# Antibody replacements against a Flavobacterium carboxypeptidase-like regulatory domain-containing protein

Target sequence: MKNFLIALFLGLSAIVYSQNNLKGNVSNINKEKIKGVLVAIPELHKETTTDEFGNFKFDKLASGSFSIIFSHPNYDGYTSIVVLNKKENSYDVVLLEEHTKK

Starting antibody Fv, with heavy (H:) and light (L:) chains each numbered sequentially: VH: EVQLVESGGGLVKPGGSLKLSCTASGFTVYDYSMSWVRQTPEKRLEWVAFILKKLDVSYYPDTVKGRFTISRDNAENTLYLQMSSLKSEDTAIYYCARSEDFTLAYWGLGTTLTVSS VL: DIQMTQSPSSLSASLGGRVTITCKASQDIADDLAWYQHKPGKGPRLLIHYASTLQPGIPSRFSGSGSGRDYSFSISNLEPEDVATYYCLQLFYPYSFGAGTKLELK

Modelled complex:
Amino acid sequence: MKNFLIALFLGLSAIVYSQNNLKGNVSNINKEKIKGVLVAIPELHKETTTDEFGNFKFDKLASGSFSIIFSHPNYDGYTSIVVLNKKENSYDVVLLEEHTKK
Amino acid sequence: EVQLVESGGGLVKPGGSLKLSCTASGFTVYDYSMSWVRQTPEKRLEWVAFILKKLDVSYYPDTVKGRFTISRDNAENTLYLQMSSLKSEDTAIYYCARSEDFTLAYWGLGTTLTVSS
Amino acid sequence: DIQMTQSPSSLSASLGGRVTITCKASQDIADDLAWYQHKPGKGPRLLIHYASTLQPGIPSRFSGSGSGRDYSFSISNLEPEDVATYYCLQLFYPYSFGAGTKLELK
Repeated sequence: MKNFLIALFLGLSAIVYSQNNLKGNVSNINKEKIKGVLVAIPELHKETTTDEFGNFKFDKLASGSFSIIFSHPNYDGYTSIVVLNKKENSYDVVLLEEHTKK
Repeated sequence: EVQLVESGGGLVKPGGSLKLSCTASGFTVYDYSMSWVRQTPEKRLEWVAFILKKLDVSYYPDTVKGRFTISRDNAENTLYLQMSSLKSEDTAIYYCARSEDFTLAYWGLGTTLTVSS
Repeated sequence: DIQMTQSPSSLSASLGGRVTITCKASQDIADDLAWYQHKPGKGPRLLIHYASTLQPGIPSRFSGSGSGRDYSFSISNLEPEDVATYYCLQLFYPYSFGAGTKLELK
């Protein structure tokens, strides 16, 4: 009588960095850098804005998968998921100009 | 000078609803992420709602998710907490707080909600 | 969810004395911890952020230290105005507070 219990280890014990850094750059379709973009990770209650070179940075974030939001008055909003599972993470975004005429 | 003044607390029966207000002065509520935090009768502090600056994006702990709604009225410079399906464990002093550098740096004086038969 | 274990729940100490309050996090919180003073009828007052950084206008007799999961808050040269309840708050993941420490003077 053969009893095989195959325990499937999913390996969900991800390598957890307790301090994940995230940086990136925001530009438009013409590759122009966009200053003043709100970049938010609302689940962590964290937000920042892009500098004059379109760069943003977060230091010492929790590990996990989180929503990230990019918002600027002159561009369509953009929402995605970032996975923070290593010490250095990068996320570059292209925003589309607002469709509605002013 | 930054000031936050909560109002709208009172006595409510279980299952009832109540809307709290937090009127701000010295800053524009639209420009800051804001939170509601409550102090229970046991003197515990519990975060209950968050709203992101400049957007209508909000988050809640599981204890109040689906029952509480944070919002703001930019014309009145006022933050709100709409509470429904109230339970006895929602009895607390409710504070609004403004984030600064990801820390809850400015708080109001609180308004008391009592949920009792 | 990050649990914060704050000790002790209450303290009694003499004027001019020193007290220490501790908070232990259920996981590493990368020094993203604040300390608050709370008096009845007032909102909580932020004393310390990032574990050890004293807020502007807060007397230097308040101090904080620690890292990883283990954090301490101390008040030296106790004054009557220090009678309050003190809380830690972690800000690394959606907010959670320690249970509080009520400080009384003998």

All structures and outcomes here are model predictions, untested by experiment.

## 1. H:F50S and H:L55F

How does a candidate with H:F50S and H:L55F, both in CDR-H2, compare with the starting design, our baseline?

Predicted binding is much weaker. In the baseline, H:Phe50 packs against target His45, while H:Leu55 rests on target Leu38 and Ser71. The candidate has no reliable pose, so its contacts are unknown. Losing one ring or having to accommodate the other could be responsible.

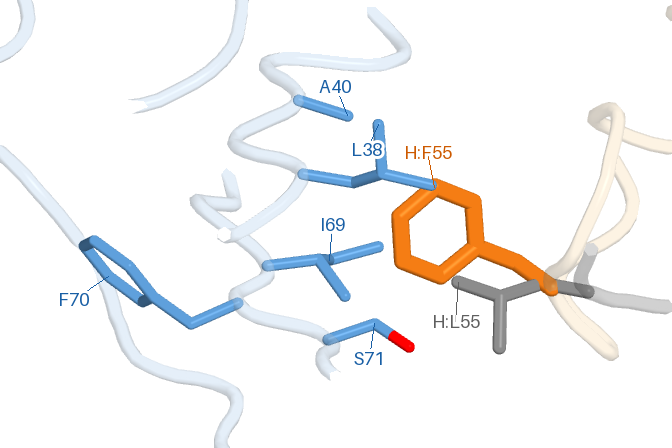
H:L55F near target Leu38, Ile69 and Ser71, with the old side chain gray, the new one orange and target residues blue. In every panel, a dashed line is a polar contact in that particular model; the text counts only contacts that most of the models share.

## 2. H:F50T

What happens with H:F50T alone?

This candidate ranks far worse and cannot be placed on the target with confidence. A single replacement is enough, which suggests that the broad face of H:Phe50 gives target His45 support that a small, polar threonine cannot.

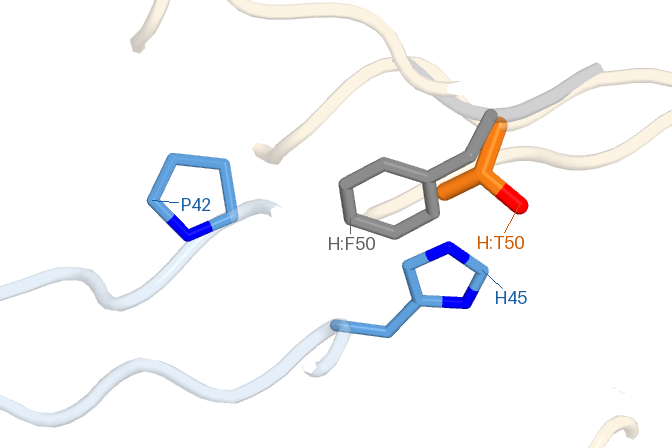
H:F50T laid onto the baseline pose, beside target Pro42 and His45.

## 3. H:S33A and H:L55A

What follows from placing alanines in CDR-H1 and CDR-H2 with H:S33A and H:L55A?

Predicted binding is greatly reduced, and no dependable pose emerges. Alanine lacks the hydroxyl that H:Ser33 uses to hydrogen-bond to target Glu47, and most of the bulk that H:Leu55 sets against target Leu38 and Ser71. Either loss could matter.

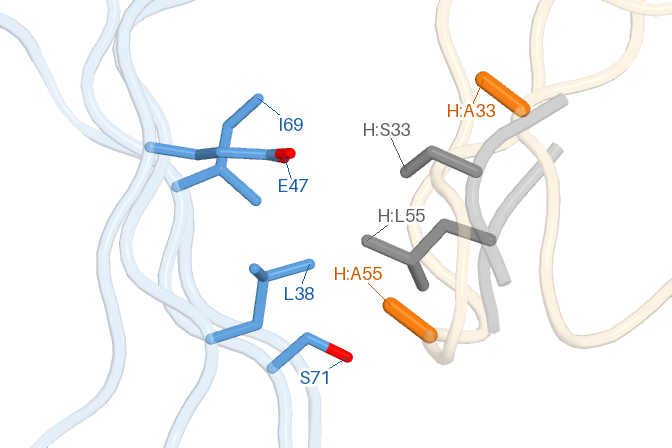
H:S33A and H:L55A with target Leu38, Glu47, Ile69 and Ser71.

## 4. L:D28N and L:Y93H

How do L:D28N in CDR-L1 and L:Y93H in CDR-L3 fare?

Predicted binding is essentially unchanged, so the baseline stays. L:Asn28 only grazes target Ser18, as the aspartate does. L:His93 keeps the tyrosine's contacts with target Leu44 and Phe66 but loses Ala62. Nearby, L:Pro94 gains packing on target Leu44 and His45, and L:Tyr95 hydrogen-bonds to His45, perhaps offsetting that loss.

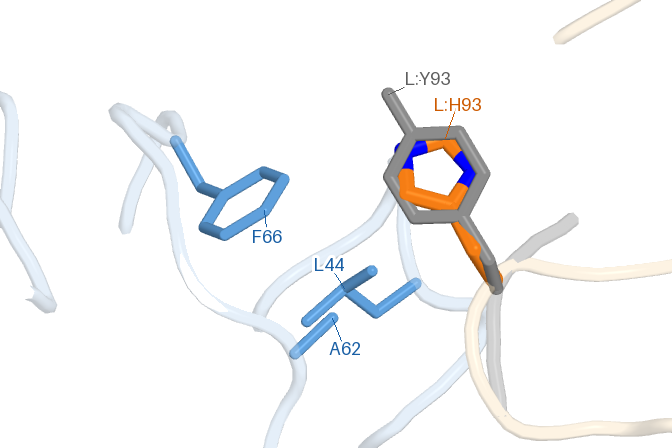
L:Y93H beside target Leu44, Ala62 and Phe66.

## 5. H:Y59G and H:F102L

What is the effect of H:Y59G in CDR-H2 together with H:F102L in CDR-H3?

The candidate is predicted to bind far worse, and its placement is uncertain. In the baseline, H:Tyr59 covers Pro42 and Glu43 in a short target helix, and H:Phe102 lies against Lys46 and Glu47 on the following strand. Both rings disappear, and glycine also makes the backbone more flexible, so the cause cannot be narrowed down.

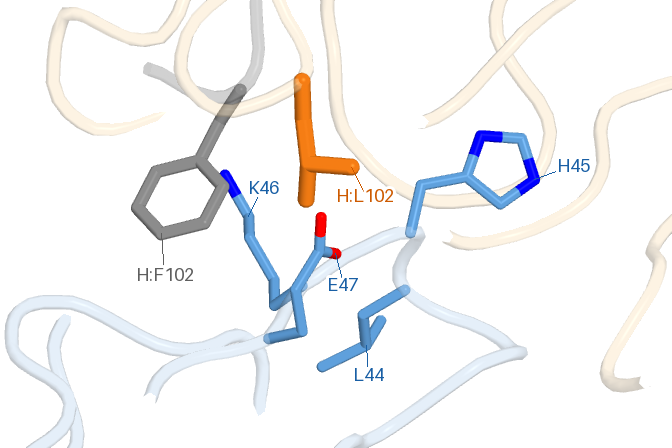
H:F102L laid onto the baseline pose, near target His45, Lys46 and Glu47.

## 6. L:A30P

Does L:A30P in CDR-L1 make a difference?

It ranks about level with the baseline and is not kept. Proline touches target Gln19 and Lys60 just as alanine does, so this loop position seems to tolerate a compact, rigid residue. L:Pro94 picks up contacts with target Leu44 and His45, without evident benefit.

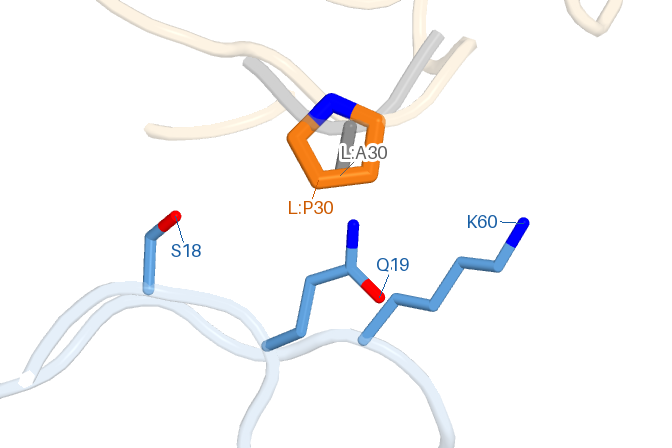
L:A30P beside target Ser18, Gln19 and Lys60.

## 7. H:L52I and L:Y93P

Where does a candidate with H:L52I in CDR-H2 and L:Y93P rank?

It ranks worse. H:Ile52 keeps target Ala40 but trades Glu47 for Pro42. L:Pro93 lies against target Glu43, Leu44 and His45, giving up the tyrosine's Ala62 and Phe66.

Elsewhere, H:Leu55 shifts from target Ser71 to Ile69 and L:Tyr95 gains a hydrogen bond to His45, but L:Leu91 loses its backbone hydrogen bond to Lys46 and L:Phe92 leaves Leu61. Proline may be reshaping CDR-L3, though the isoleucine could also contribute.

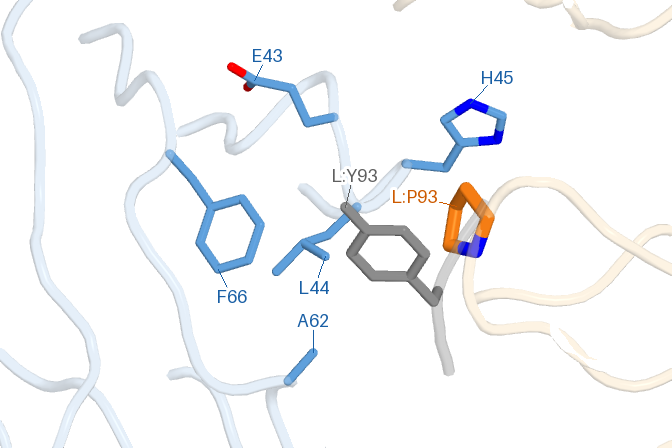
L:Y93P with target Glu43, Leu44, His45, Ala62 and Phe66.

## 8. H:Y59R and L:F92D

What comes of introducing charges with H:Y59R and, in CDR-L3, L:F92D?

Predicted binding is far weaker, with no trustworthy pose. L:Phe92 ordinarily packs against target Leu61 and Ala62, a nonpolar patch likely to suit aspartate poorly. Arginine might seem a match for target Glu43, but it displaces the H:Tyr59 ring that also covers Pro42. The two effects cannot be separated.

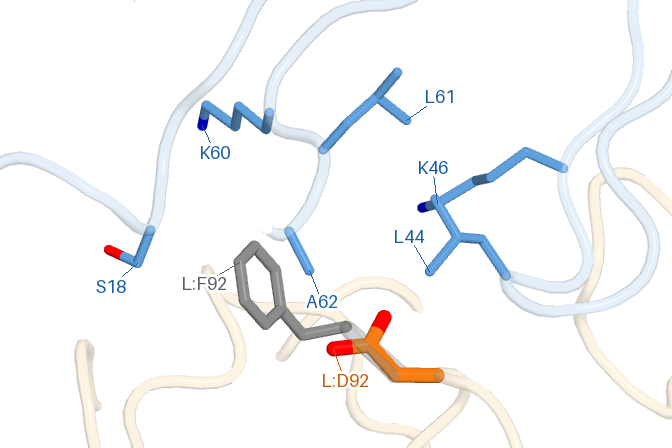
L:F92D near target Lys60, Leu61 and Ala62.

## 9. L:A30L and L:Y95F

How does the baseline compare with a candidate carrying L:A30L and, in CDR-L3, L:Y95F?

The candidate is predicted to bind worse. L:Leu30 still meets target Gln19 and Lys60, and L:Phe95 still packs on target His45, so the contacts do not explain the drop. Extra bulk at L:30 and the missing hydroxyl at L:95 are both possible causes.

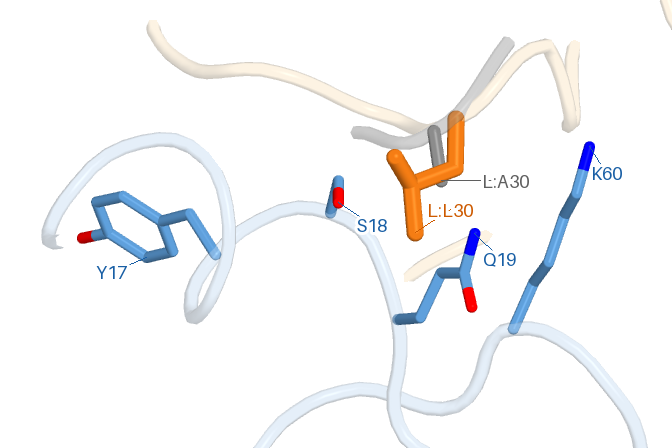
L:A30L beside target Ser18, Gln19 and Lys60.

## 10. H:F102Q and L:F92M

What happens when H:F102Q and L:F92M exchange rings for flexible side chains?

Predicted binding is about the same, and the baseline stands. H:Gln102 makes no lasting contact where phenylalanine meets target Lys46 and Glu47. L:Met92 keeps target Leu61 and swaps Ala62 for Gln19, while L:Tyr93 loses Leu44 and Phe66. The contacts leave the even result unexplained, but neither phenylalanine appears indispensable in this combination.

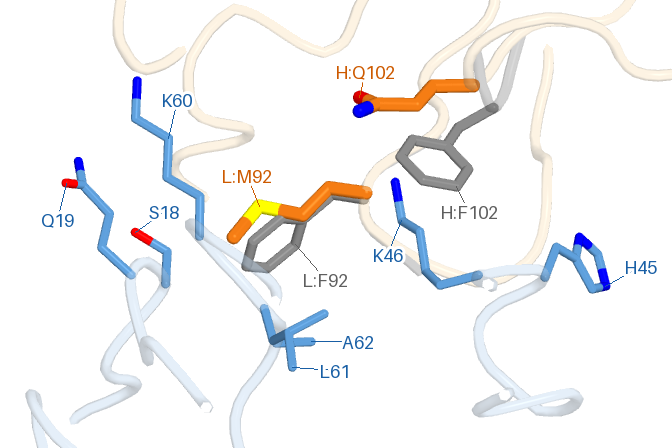
H:F102Q and L:F92M with target Gln19, Lys46, Leu61 and Ala62.

## 11. H:F102Y and L:Y93N

What results from pairing H:F102Y with L:Y93N?

Predicted binding is improved, and this candidate becomes the baseline. H:Tyr102 retains the packing on target Lys46 and Glu47 and adds a hydrogen bond to the Glu47 backbone. L:Asn93 only brushes target Leu44 and Ala62 and no longer reaches Phe66. L:Pro94 settles against target Leu44 and His45, while L:Leu91 loses its backbone bond to Lys46.

A ring that both packs and bonds to the strand is a plausible source of the gain, but neither replacement is tested alone.

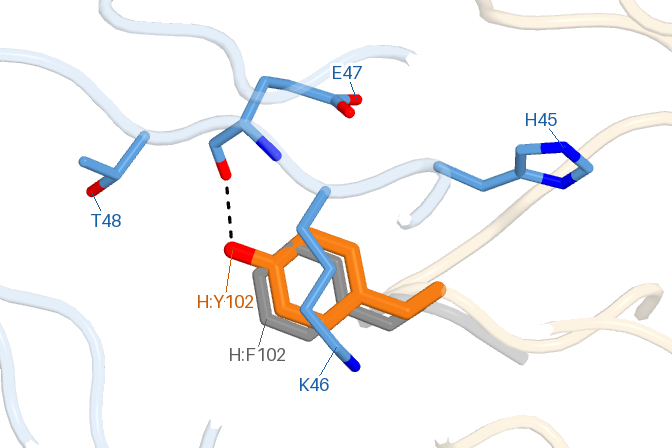
H:F102Y beside target His45, Lys46, Glu47 and Thr48.

## 12. H:L55Y and L:F92V

How does the new baseline respond to H:L55Y and L:F92V?

The candidate ranks far worse and yields no convincing pose. Tyrosine may fit poorly where H:Leu55 meets the target strand residue Leu38, or valine may be too short to stand in for L:Phe92 at target Leu61. Phenylalanine, alanine and tyrosine at H:55 all accompany large drops, though always alongside another replacement.

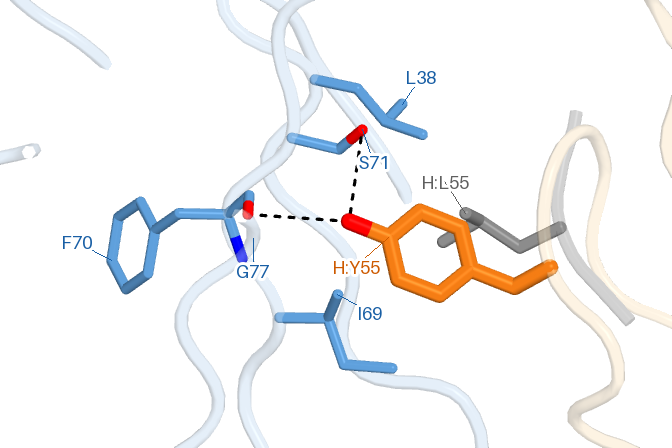
H:L55Y near target Leu38, Ile69 and Ser71.

## 13. L:Y95N

What does L:Y95N do by itself?

Predicted binding is stronger, so the replacement is carried forward. In the current baseline, L:Tyr95 both packs on target His45 and hydrogen-bonds to it. Asparagine keeps the bond without the ring, and L:Asn93 now packs against target Ala62. A compact polar group may satisfy the histidine while letting CDR-L3 sit closer.

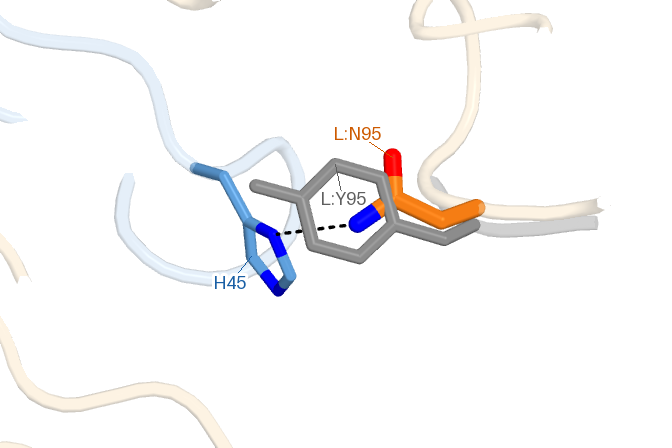
L:Y95N beside target His45.

## 14. L:D32G

What is the outcome of L:D32G in CDR-L1?

Predicted binding is sharply reduced. The salt bridge from L:Asp32 to target Lys46 disappears, and glycine merely skims Lys60. H:Leu52 and H:Tyr102 also lose their hold on target Glu47, including the tyrosine's hydrogen bond. New packing by L:Tyr50 and L:Phe92 on target Lys60 does not compensate. The charge pair seems to position the target strand for both antibody chains.

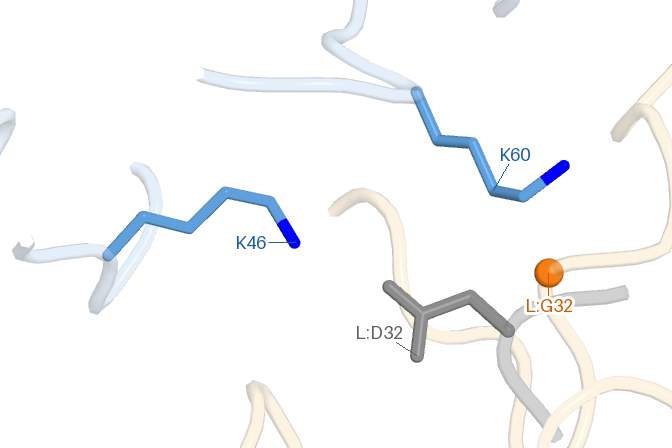
L:D32G with target Lys46 and Lys60.

## 15. H:F50A and H:K53N

How do the CDR-H2 replacements H:F50A and H:K53N fare together?

Predicted binding is much weaker. H:Ala50 hardly reaches target His45, and H:Asn53 keeps the lysine's contact with Glu47 but not with Leu38. H:Leu52 slides from target Ala40 and Glu47 to Pro42, and H:Leu55 from Ser71 to Ile69. The result agrees with H:F50T in suggesting a need for the ring, although losing a positive charge near Glu47 may add to it.

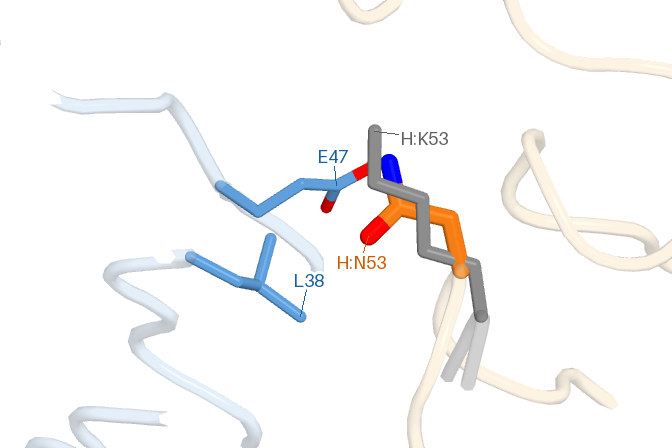
H:K53N beside target Leu38 and Glu47.

## 16. H:S33T

What effect does the extra methyl group of H:S33T have?

This candidate ranks worse. Threonine preserves the serine's hydrogen bond to target Glu47, but H:Leu52 loses contact with Glu47, H:Val57 with Pro42 and H:Tyr59 with Glu43. The branched side chain probably nudges CDR-H2 out of place. Keeping a hydrogen bond does not guarantee keeping the fit around it.

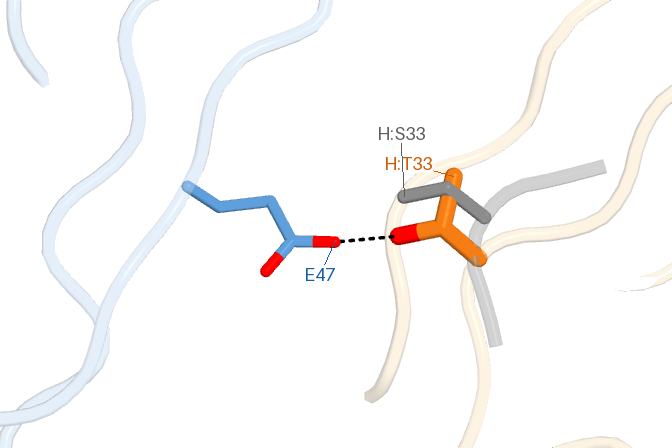
H:S33T beside target Glu47.

## 17. H:L52Q and H:S99H

What happens with H:L52Q in CDR-H2 and H:S99H in CDR-H3?

The candidate is predicted to bind better and takes over as the baseline. H:Gln52 still packs on target Ala40 and hydrogen-bonds to Glu47, which leucine only touches. H:His99 reaches target His45, whereas serine has no stable contact. Meanwhile H:Ser33 gives up its bond to Glu47, and H:Leu55 moves from target Ser71 to Ile69. An amide suits a carboxylate and an added ring may help enclose His45, but their shares of the gain are unknown.

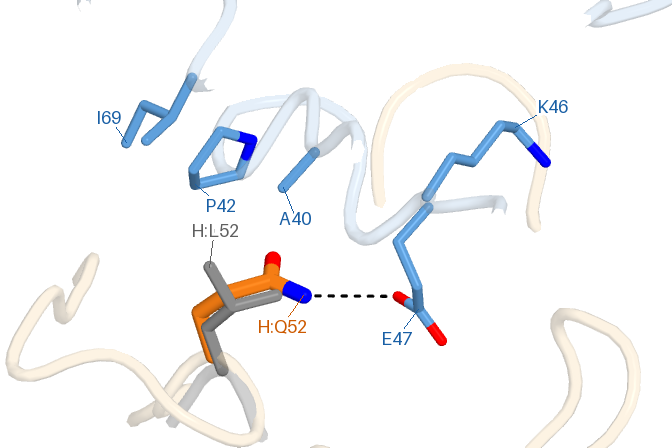
H:L52Q with target Ala40, Pro42, Lys46 and Glu47.

## What the predictions favor for this target

The best design carries H:L52Q, H:S99H, H:F102Y, L:Y93N and L:Y95N. It ranks far better than the start and has a confidently predicted interface.

Its sequences are: VH: EVQLVESGGGLVKPGGSLKLSCTASGFTVYDYSMSWVRQTPEKRLEWVAFIQKKLDVSYYPDTVKGRFTISRDNAENTLYLQMSSLKSEDTAIYYCARHEDYTLAYWGLGTTLTVSS VL: DIQMTQSPSSLSASLGGRVTITCKASQDIADDLAWYQHKPGKGPRLLIHYASTLQPGIPSRFSGSGSGRDYSFSISNLEPEDVATYYCLQLFNPNSFGAGTKLELK

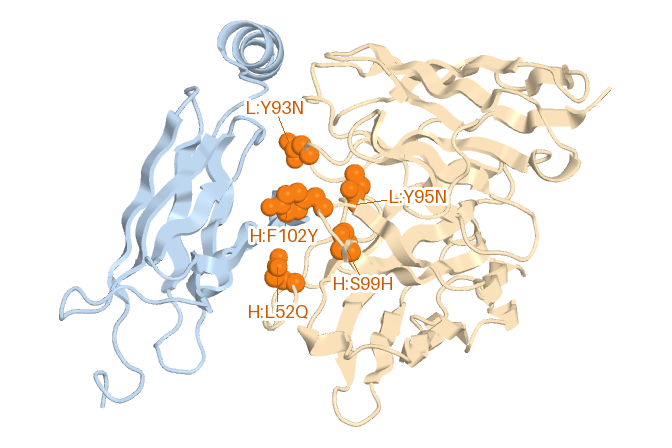
The whole final complex, with the target pale blue, the antibody pale orange and side chains that differ from the start shown as orange spheres.

The predictions center on the target strand bearing His45, Lys46 and Glu47. Around His45 they favor rings, supplied by H:Phe50, H:His99, L:Pro94 and the framework residue H:Trp47, plus a small hydrogen-bonding partner at L:Asn95. Lys46 calls for the negative charge of L:Asp32, supported by a backbone bond from L:Leu91, which is present again in the final design. At Glu47, the favored design combines packing with hydrogen bonds, through H:Gln52 and the backbone-bonding H:Tyr102, with H:Lys53 alongside.

Mostly nonpolar contacts flank this strand. H:Leu55 and H:Val57 cover target Leu38, Pro42 and Ile69, H:Tyr59 meets Glu43, and L:Phe92 and L:Asn93 cover Leu44, Leu61 and Ala62. There is some latitude at L:28, L:30, L:92 and L:93, where asparagine, proline, methionine and histidine, respectively, appear in candidates with unchanged predicted binding.

The clearest things to avoid are a small residue at H:50, loss of the L:Asp32 salt bridge and, less severely, threonine at H:33. On evidence from paired replacements only, the predictions also discourage resizing H:Leu55, removing the H:Tyr59 ring, and placing aspartate or valine at L:92 or proline at L:93.